# Substitutions in an antibody Fv against IscA

The antibody Fv in this series covers a varied patch of the iron-binding protein IscA. A short helix offers polar side chains next to hydrophobic ones, neighbouring strands mix glycine with charged and aromatic residues, and the loops around them carry several acidic groups.

The IscA sequence: MTVKLTESAAHRVASYLQKRGHGVGLRVGVKKTGCSGYAYQLDYADQVEDGDVVFEDRGVKLIVDNSSLPFVDGTEVDFVKDGLNEAFRFRNPNAKGECGCGESFNV

The starting design: VH: QVQLVQSGAEVKKPGASVKVSCKASGYTFTKSAIHWVRQAPGQGLEWMGYIFMNNGYTSYHQNFKDRVTMTRDTSISTAYMELSRLRSDDTAVYYCARSEFYPDMGLAMDIWGQGTTVTVSS VL: DIVMSQSPSSLSASVGDRVTITCKSSQSLLRYFRKEYQLAWYQQKPGKSPKLLIYWASERFSGVPDRFSGSGSGTDFTLTISSLQPEDFATYYCQQLKGSFTFGQGTKLEIK

A model of the two together, with the target as the first chain:
Amino acid sequence: MTVKLTESAAHRVASYLQKRGHGVGLRVGVKKTGCSGYAYQLDYADQVEDGDVVFEDRGVKLIVDNSSLPFVDGTEVDFVKDGLNEAFRFRNPNAKGECGCGESFNV
Amino acid sequence: QVQLVQSGAEVKKPGASVKVSCKASGYTFTKSAIHWVRQAPGQGLEWMGYIFMNNGYTSYHQNFKDRVTMTRDTSISTAYMELSRLRSDDTAVYYCARSEFYPDMGLAMDIWGQGTTVTVSS
Amino acid sequence: DIVMSQSPSSLSASVGDRVTITCKSSQSLLRYFRKEYQLAWYQQKPGKSPKLLIYWASERFSGVPDRFSGSGSGTDFTLTISSLQPEDFATYYCQQLKGSFTFGQGTKLEIK
Repeated sequence: MTVKLTESAAHRVASYLQKRGHGVGLRVGVKKTGCSGYAYQLDYADQVEDGDVVFEDRGVKLIVDNSSLPFVDGTEVDFVKDGLNEAFRFRNPNAKGECGCGESFNV
Repeated sequence: QVQLVQSGAEVKKPGASVKVSCKASGYTFTKSAIHWVRQAPGQGLEWMGYIFMNNGYTSYHQNFKDRVTMTRDTSISTAYMELSRLRSDDTAVYYCARSEFYPDMGLAMDIWGQGTTVTVSS
Repeated sequence: DIVMSQSPSSLSASVGDRVTITCKSSQSLLRYFRKEYQLAWYQQKPGKSPKLLIYWASERFSGVPDRFSGSGSGTDFTLTISSLQPEDFATYYCQQLKGSFTFGQGTKLEIK
């Protein structure tokens, strides 16, 4: 059971947390959508809460609530630049029938 | 026709271990979690932990984490709970209960097994 | 652990009565990214396995009669039976679904 970051994503998270001056890591989860399931959600976390599972990869904590675990298991979080756009992207080779609206977040 | 059928009653001595089985039918086993919940005589419900059937991920309550092991065999749609170093206050009915990933009910336990009575006495 | 406190521990009521059972959590049952309160209600009759009544604090599980309803927010939750029936004699448990899945201690409902 793992959630991972690319080197690019890890650098982006670490850089942002340093600039922000507080925070313990990146929270990864899902919310329900009308497209047969769920969309990935990201936010910077200030604390680990009861019911969270913590993964650590490339020096960054990834925080996942227990109800999101079935959906995010095996996910790799990437950070990409595409022209003027910068966004987190999600790759999960184990996902099937996914109608994932992998949305970029501003934090 | 969705059901969970548990193994039969057990009588054990202190210090022994017990392994309770929970066989699922009528639904997609690997798209679910199985929780284990016990109830001592005349007492309320006590959550022990769960296991995700798709990948075997387990989460145990702090009170049991040193003595409990939850496993599954997806080829026969069966979950197991093993509790070691039994003591008399482990005497209880042990239930397995299902949470489906779809539809999402927040891991609420919608189907329960019939319970397995475990008696620990010297 | 999130502590779940139910009240009352027991009550007696007559058929047709409106019954309210409360459940208080030691912390908010709201989860990050989720709008739903992580709370379920169960009914257990003597010698039987529990049955799910309500999930997400207010969503009635399939097949549960309309007289059962759940409400509440934050840390304060209620289960209401709007017109008590003879078959509602049971013990009722709340359970938080946020972390360690702790149950309330239960409320025994006796019908006069």

Residues are numbered sequentially along each chain, not by an antibody scheme. Binder residues carry the label VH or VL, and unlabelled numbered residues belong to IscA, whose contacted helix runs from Asn66 to Phe71. All structures and outcomes here are computed predictions, so experiments might tell a different story.

Each mutant is made from the running best and compared with it, beginning with the starting design.

## VH Tyr57→Phe

VH Tyr57, in CDR-H2, rests against IscA's Met1, Val53 and Leu69. What happens when its ring loses the hydroxyl?

Result: Predicted affinity is about the same, and tyrosine stays. Phenylalanine keeps Val53 and Leu69 but loses Met1. The hydroxyl probably contributes little among these nonpolar side chains.

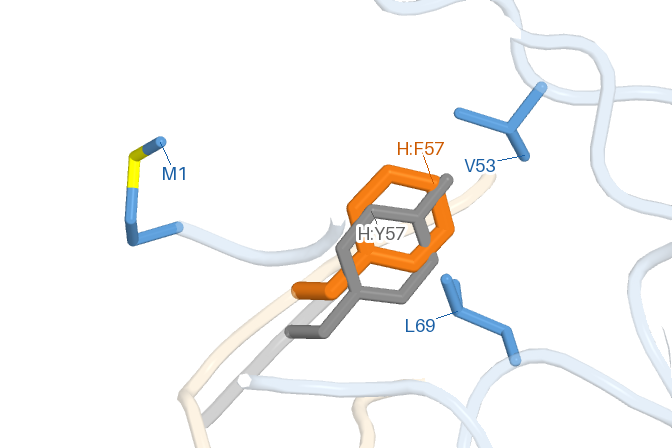
VH Tyr57→Phe, with the old side chain in gray, the new one in orange, and IscA's Met1, Val53 and Leu69 in blue. Here and below, any dashes link polar atoms that lie close in one sampled model; some don't hold up in repeat predictions, and the text doesn't count them.

## VH Asp104→Tyr

In CDR-H3, VH Asp104 lies against Tyr38 and hydrogen-bonds to it. How does a large aromatic side chain fare in place of this small acidic one?

Result: Predicted affinity is far lower, so the substitution is dropped. The mutant cannot be placed on IscA with confidence, leaving no new contacts to interpret. Added bulk or loss of the carboxylate could be responsible.

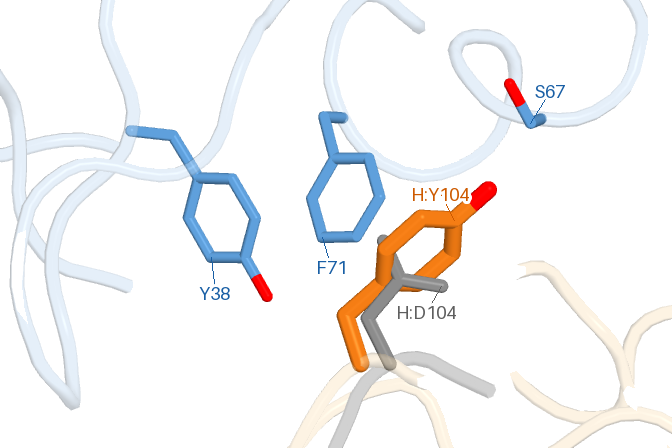
VH Asp104→Tyr, shown with IscA's Tyr38, Ser67 and Phe71.

## VH Tyr102→Leu

VH Tyr102, also in CDR-H3, contacts the aromatic residues Tyr38 and Phe71. Leucine is hydrophobic but has no ring. Does that matter?

Result: There is little change in predicted affinity, and the running best stands. Leucine only grazes Phe71, but VH Phe101 now reaches that residue, and VH Pro103 meets both Tyr38 and Phe71. Elsewhere, VL Arg31 loses its hydrogen bond to Asn66. The neighbours in CDR-H3 seem to cover for the missing ring.

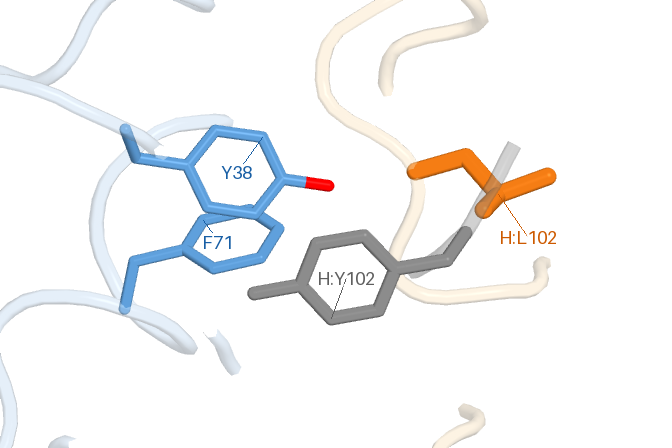
VH Tyr102→Leu beside IscA's Tyr38 and Phe71.

## VH Phe52→Trp

VH Phe52 in CDR-H2 sits on a hydrophobic patch formed by Met1, Leu69 and Pro70. What does a larger ring system do there?

Result: The mutant is about level with the running best in predicted affinity and is not kept. Tryptophan holds Leu69 and Pro70 while giving up Met1, which suggests that its extra surface fits but finds no additional use.

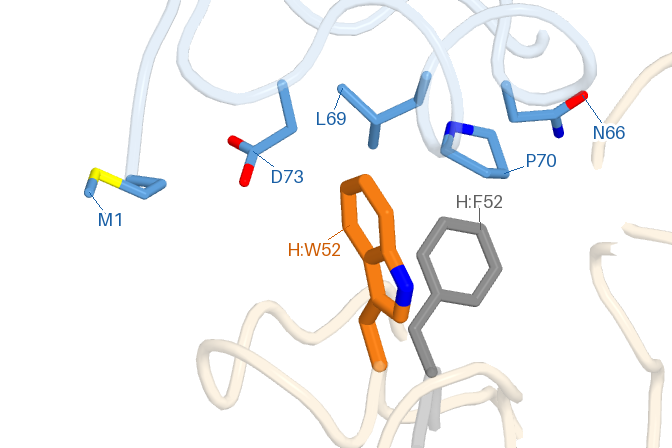
VH Phe52→Trp with IscA's Met1, Asn66, Leu69, Pro70 and Asp73.

## VL Lys98→His

From CDR-L3, VL Lys98 forms a salt bridge with Glu49 and a backbone hydrogen bond to Asn66. How does the shorter, mostly neutral histidine compare?

Result: Predicted affinity holds roughly steady, and lysine remains. The backbone bond survives and the salt bridge goes. VL Arg31 trades its Asn66 bond for a salt bridge with Asp52 and a hydrogen bond to the Asp50 backbone, while approaching the like-charged Arg27. VL Tyr32 loses its hold on Asp43. These gains and losses may roughly cancel.

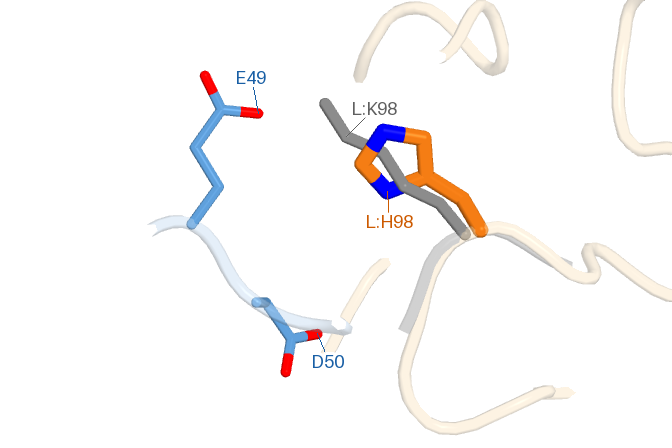
VL Lys98→His near IscA's Glu49 and Asp50.

## VH Tyr102→Phe

VH Tyr102 still lies against Tyr38 and Phe71 in the running best. What if it keeps the ring and sheds only the hydroxyl?

Result: No clear difference in predicted affinity emerges, so the substitution is set aside. Phenylalanine retains Phe71 and contacts Val107 instead of Tyr38, apparently an even exchange.

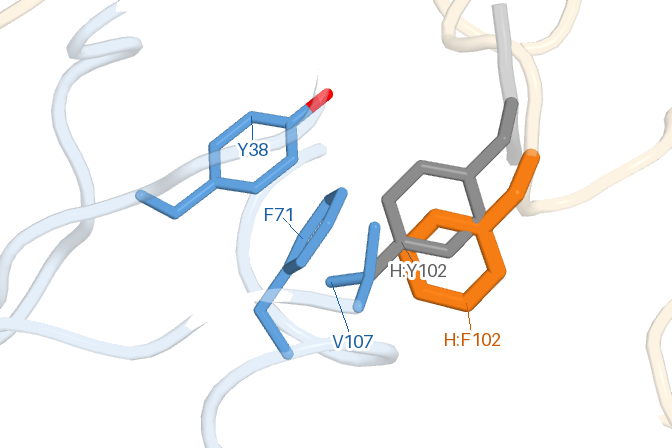
VH Tyr102→Phe with IscA's Tyr38, Phe71 and Val107.

## VL Phe101→Tyr

VL Phe101 in CDR-L3 leans on Asn66, at the start of the target helix. What is the effect of adding a hydroxyl next to this polar residue?

Result: Predicted affinity is lower, and phenylalanine is retained. Tyrosine still touches Asn66, so the contacts do not explain the drop. One possibility is that the hydroxyl is partly shielded from water without gaining a hydrogen bond in return.

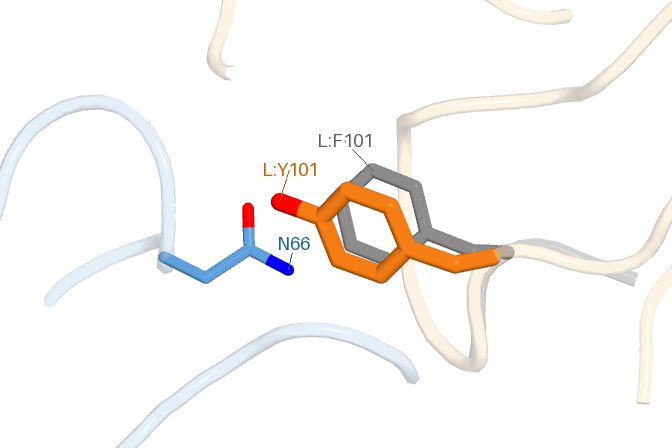
VL Phe101→Tyr next to IscA's Asn66.

## VH Leu107→Gln

VH Leu107 meets the same Asn66 from CDR-H3. Glutamine is similar in size but ends in a polar amide. Which chemistry does this position prefer?

Result: Glutamine gives far lower predicted affinity and is discarded. No reliable bound arrangement is predicted, so any explanation is tentative. Leucine may supply nonpolar packing that supports the loop against the helix, even though its partner is polar.

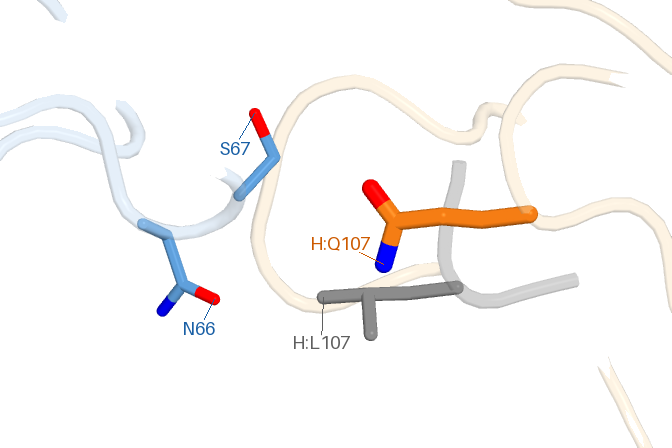
VH Leu107→Gln with IscA's Asn66 and Ser67.

## VL Glu59→Asn

VL Glu59 lies in CDR-L2 and makes no consistent contact with IscA. Does removing its negative charge have an effect?

Result: Predicted affinity is essentially unchanged, and glutamate stays. Asparagine has no regular partner on the target either, so the position is probably too remote to matter much.

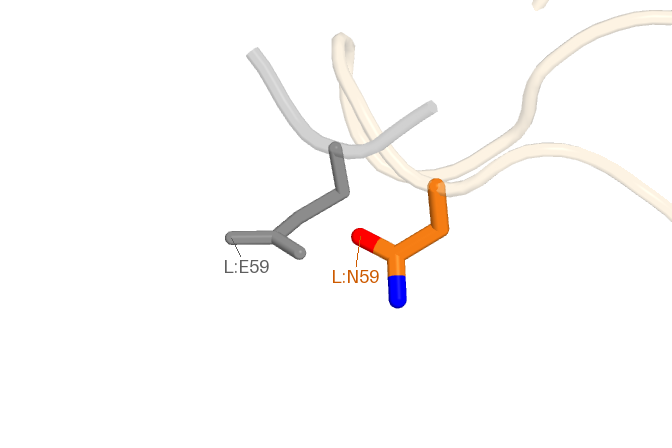
VL Glu59→Asn, with no IscA residue close enough to be drawn.

## VH Tyr102→Arg

Arginine would put a long, flexible, positively charged side chain where VH Tyr102 meets Tyr38 and Phe71. How does the interface respond?

Result: Predicted affinity is higher, and this mutant becomes the running best. Arginine itself only brushes Phe71, while VH Phe101 gains contact with Phe71 and VH Pro103 with Tyr38 and Phe71. Leucine brings the same neighbouring contacts without the benefit, so they cannot be the whole explanation. Arginine's charge might suit a target with many acidic residues, though no salt bridge appears.

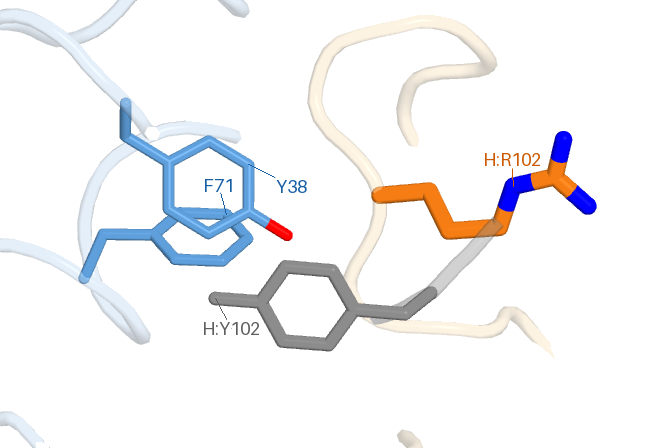
VH Tyr102→Arg beside IscA's Tyr38 and Phe71.

## VL Arg31→Ala

In the new running best, VL Arg31 of CDR-L1 forms a salt bridge with Asp65. What follows from trimming it to a methyl group?

Result: Predicted affinity hardly moves, and the substitution is not carried forward. Alanine loses the bridge and makes only glancing contact with Ser67. The charge pair may be worth little once the cost of ordering arginine and stripping away its water is paid.

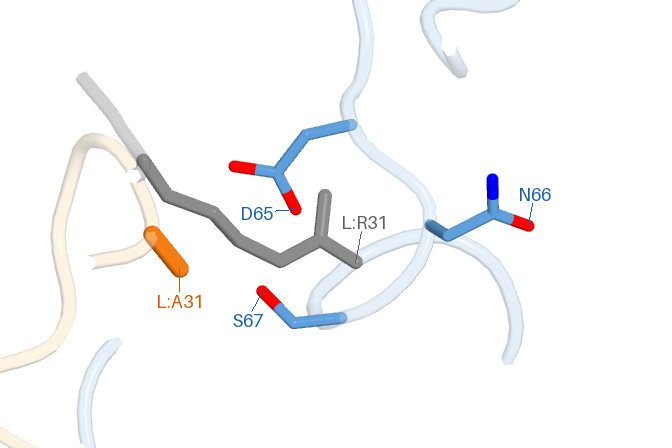
VL Arg31→Ala with IscA's Asp65, Asn66 and Ser67.

## VL Arg34→Asn

VL Arg34 in CDR-L1 hydrogen-bonds to Ser67 in the starting design, but in the running best it only skims Lys31 and Gln41. What does a short, neutral amide do here?

Result: The mutant has higher predicted affinity and takes over as the running best. Asparagine settles against IscA's Lys31. Elsewhere, VL Ile2 meets Asp50, VL Arg31 touches Ser67, and VL Gln38 hydrogen-bonds to Ser67. Removing a positive charge beside a target lysine plausibly eases repulsion and lets VL sit more closely.

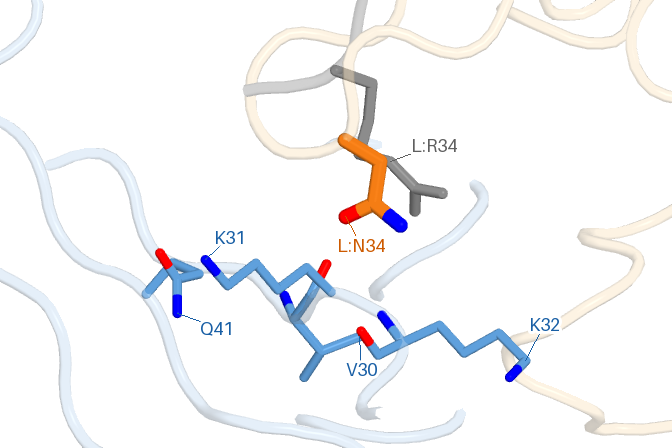
VL Arg34→Asn with IscA's Val30, Lys31, Lys32 and Gln41.

## VH Asp104→Phe

With VH Arg102 and VL Asn34 in place, VH Asp104 rests against Lys32. How does a purely hydrophobic ring perform in its stead?

Result: Predicted affinity comes out lower, so aspartate stays. Phenylalanine reaches Tyr38, Ser67 and Phe71, but VH Pro103 loses Tyr38 and Phe71, and VL Ile2 loses Asp50. The ring appears to displace existing packing. Together with the tyrosine mutant, this suggests a preference for a small or acidic side chain.

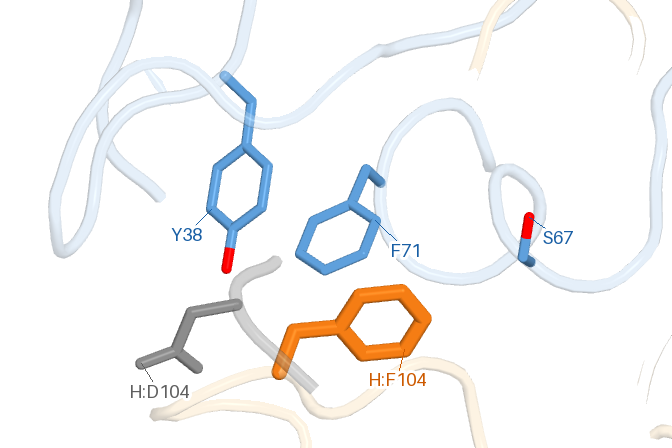
VH Asp104→Phe, with the old binder laid onto the new pose, beside IscA's Tyr38, Ser67 and Phe71.

## VL Tyr32→Thr

VL Tyr32 in CDR-L1 lies across the strand residues Arg27 and Asp43 and hydrogen-bonds to the latter. What changes if a much smaller side chain carries the hydroxyl?

Result: The two designs have similar predicted affinity, and tyrosine is kept. Threonine hydrogen-bonds to Glu49 through both backbone and side chain. VL Arg31 gains packing with Asp65 and bonds to Asn66 and Ser67, but releases the Val30 backbone. VH Tyr50 loses its bond to Asn66, and VL Gln27 its packing with Asp50. One polar network seems to replace another of comparable value.

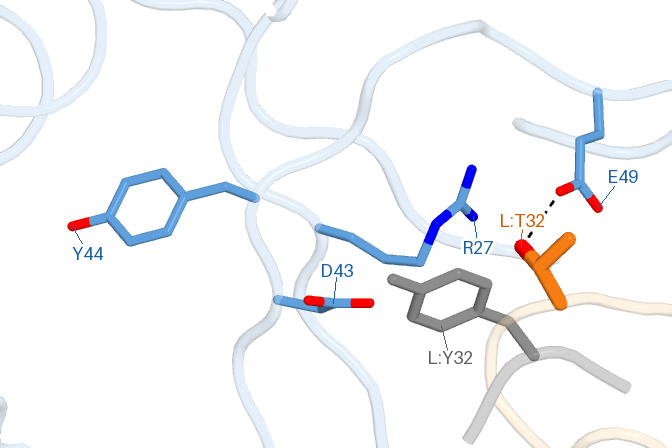
VL Tyr32→Thr with IscA's Arg27, Asp43, Tyr44 and Glu49.

## VH Tyr57→Ile

VH Tyr57 now contacts Met1 and Leu69. How does a branched aliphatic side chain suit this hydrophobic patch?

Result: With isoleucine, predicted affinity is lower, and the running best is unchanged. The new residue touches Phe55 and Leu69 but not Met1, which VH Phe52 also loses. VH Tyr50 touches Asn66 without its hydrogen bond, and VL Ile2 leaves Asp50. Since phenylalanine is tolerated here, a flat ring may matter more than hydrophobicity alone.

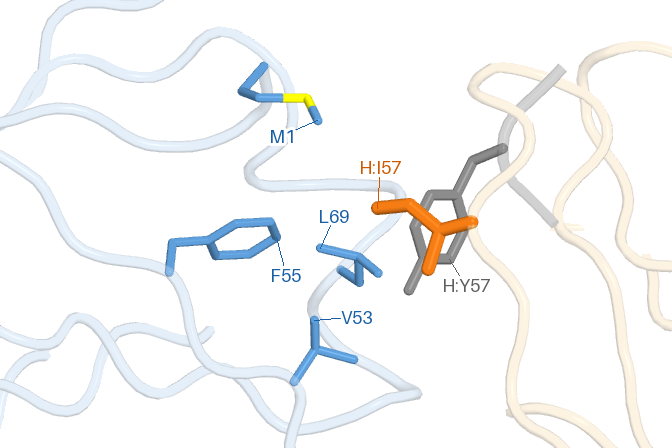
VH Tyr57→Ile with IscA's Met1, Val53, Phe55 and Leu69.

## VL Arg31→Asn

In the running best, VL Arg31 pairs with Asp65, lies against Ser67, and hydrogen-bonds to Ser68 and the Val30 backbone. What happens when asparagine takes its place?

Result: Predicted affinity is higher, making this the running best. Asparagine hydrogen-bonds to Asp65 and Ser67. VH Leu107 gains contact with Ser67, while VL Gln38 loses its bond to that residue. Alanine brings no gain in an earlier background, so shortening alone is unlikely to be the reason. A compact amide probably makes useful bonds with less flexibility to give up than arginine.

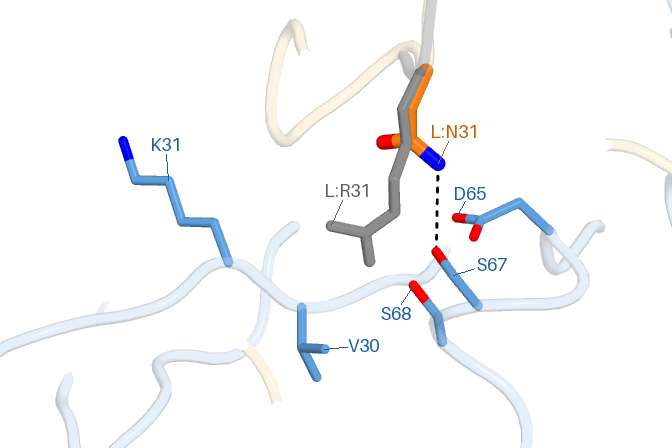
VL Arg31→Asn with IscA's Val30, Lys31, Asp65, Ser67 and Ser68.

## VH Tyr57→Trp

VH Tyr57 continues to rest on Met1 and Leu69. What does the largest aromatic side chain make of this site?

Result: Predicted affinity stays about where it is, and tyrosine remains. Tryptophan keeps Met1 and exchanges Leu69 for Val53 and Phe55. The patch appears to accept different aromatic rings without rewarding extra size.

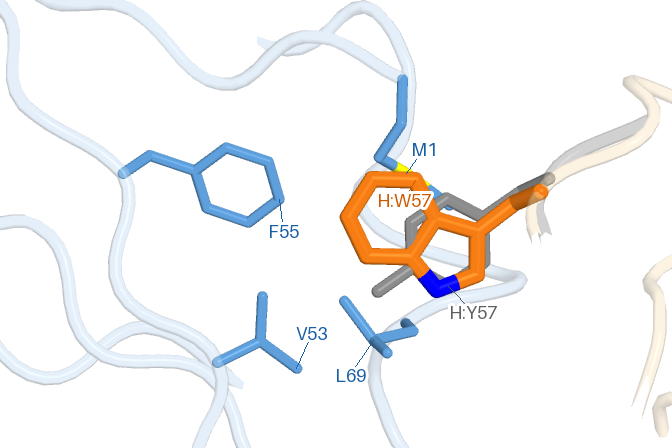
VH Tyr57→Trp with IscA's Met1, Val53, Phe55 and Leu69.

## The final design

The best design overall carries VH Tyr102→Arg, VL Arg34→Asn and VL Arg31→Asn. Its predicted affinity is far higher than that of the starting design, and its interface is modelled with confidence.

Its sequence: VH: QVQLVQSGAEVKKPGASVKVSCKASGYTFTKSAIHWVRQAPGQGLEWMGYIFMNNGYTSYHQNFKDRVTMTRDTSISTAYMELSRLRSDDTAVYYCARSEFRPDMGLAMDIWGQGTTVTVSS VL: DIVMSQSPSSLSASVGDRVTITCKSSQSLLNYFNKEYQLAWYQQKPGKSPKLLIYWASERFSGVPDRFSGSGSGTDFTLTISSLQPEDFATYYCQQLKGSFTFGQGTKLEIK

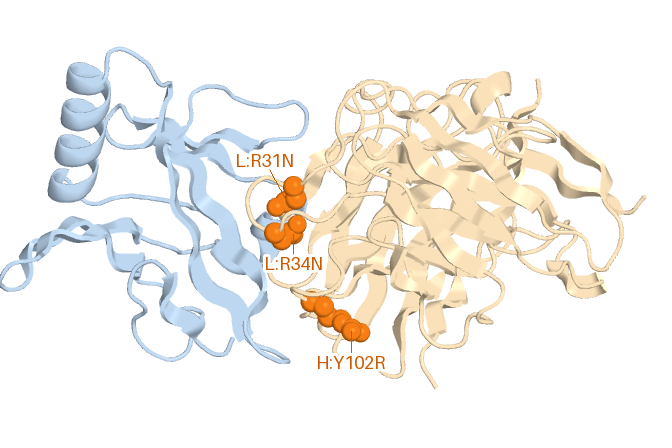
The whole final complex, with IscA in pale blue, the Fv in pale orange, and the side chains that differ from the start as orange spheres.

## What IscA wants from a binder

The predictions favor nonpolar packing around the target helix. VH Leu107 and VL Phe101 cover Asn66, and the more polar replacement tried at each lowers predicted affinity. The patch around Met1, Leu69 and Pro70 suits aromatic rings at VH 52 and VH 57, with no advantage from tryptophan. VH Phe101 and VH Pro103 cover Phe71, and VL Phe33 spreads across the strands, although no mutant tests these residues.

In CDR-L1, the predictions favor asparagine over arginine, both at VL 31, where it bonds to Asp65 and Ser67, and at VL 34, beside IscA's Lys31. Arginine does best among the residues tried at VH 102, for reasons the contacts leave open. VL Tyr32 and VL Lys98 engage acidic residues, but each tolerates the alternative tried.

The changes to avoid, by these predictions, are a bulky aromatic in place of VH Asp104, glutamine at VH 107, an added hydroxyl on VL Phe101, and isoleucine in place of the ring at VH 57.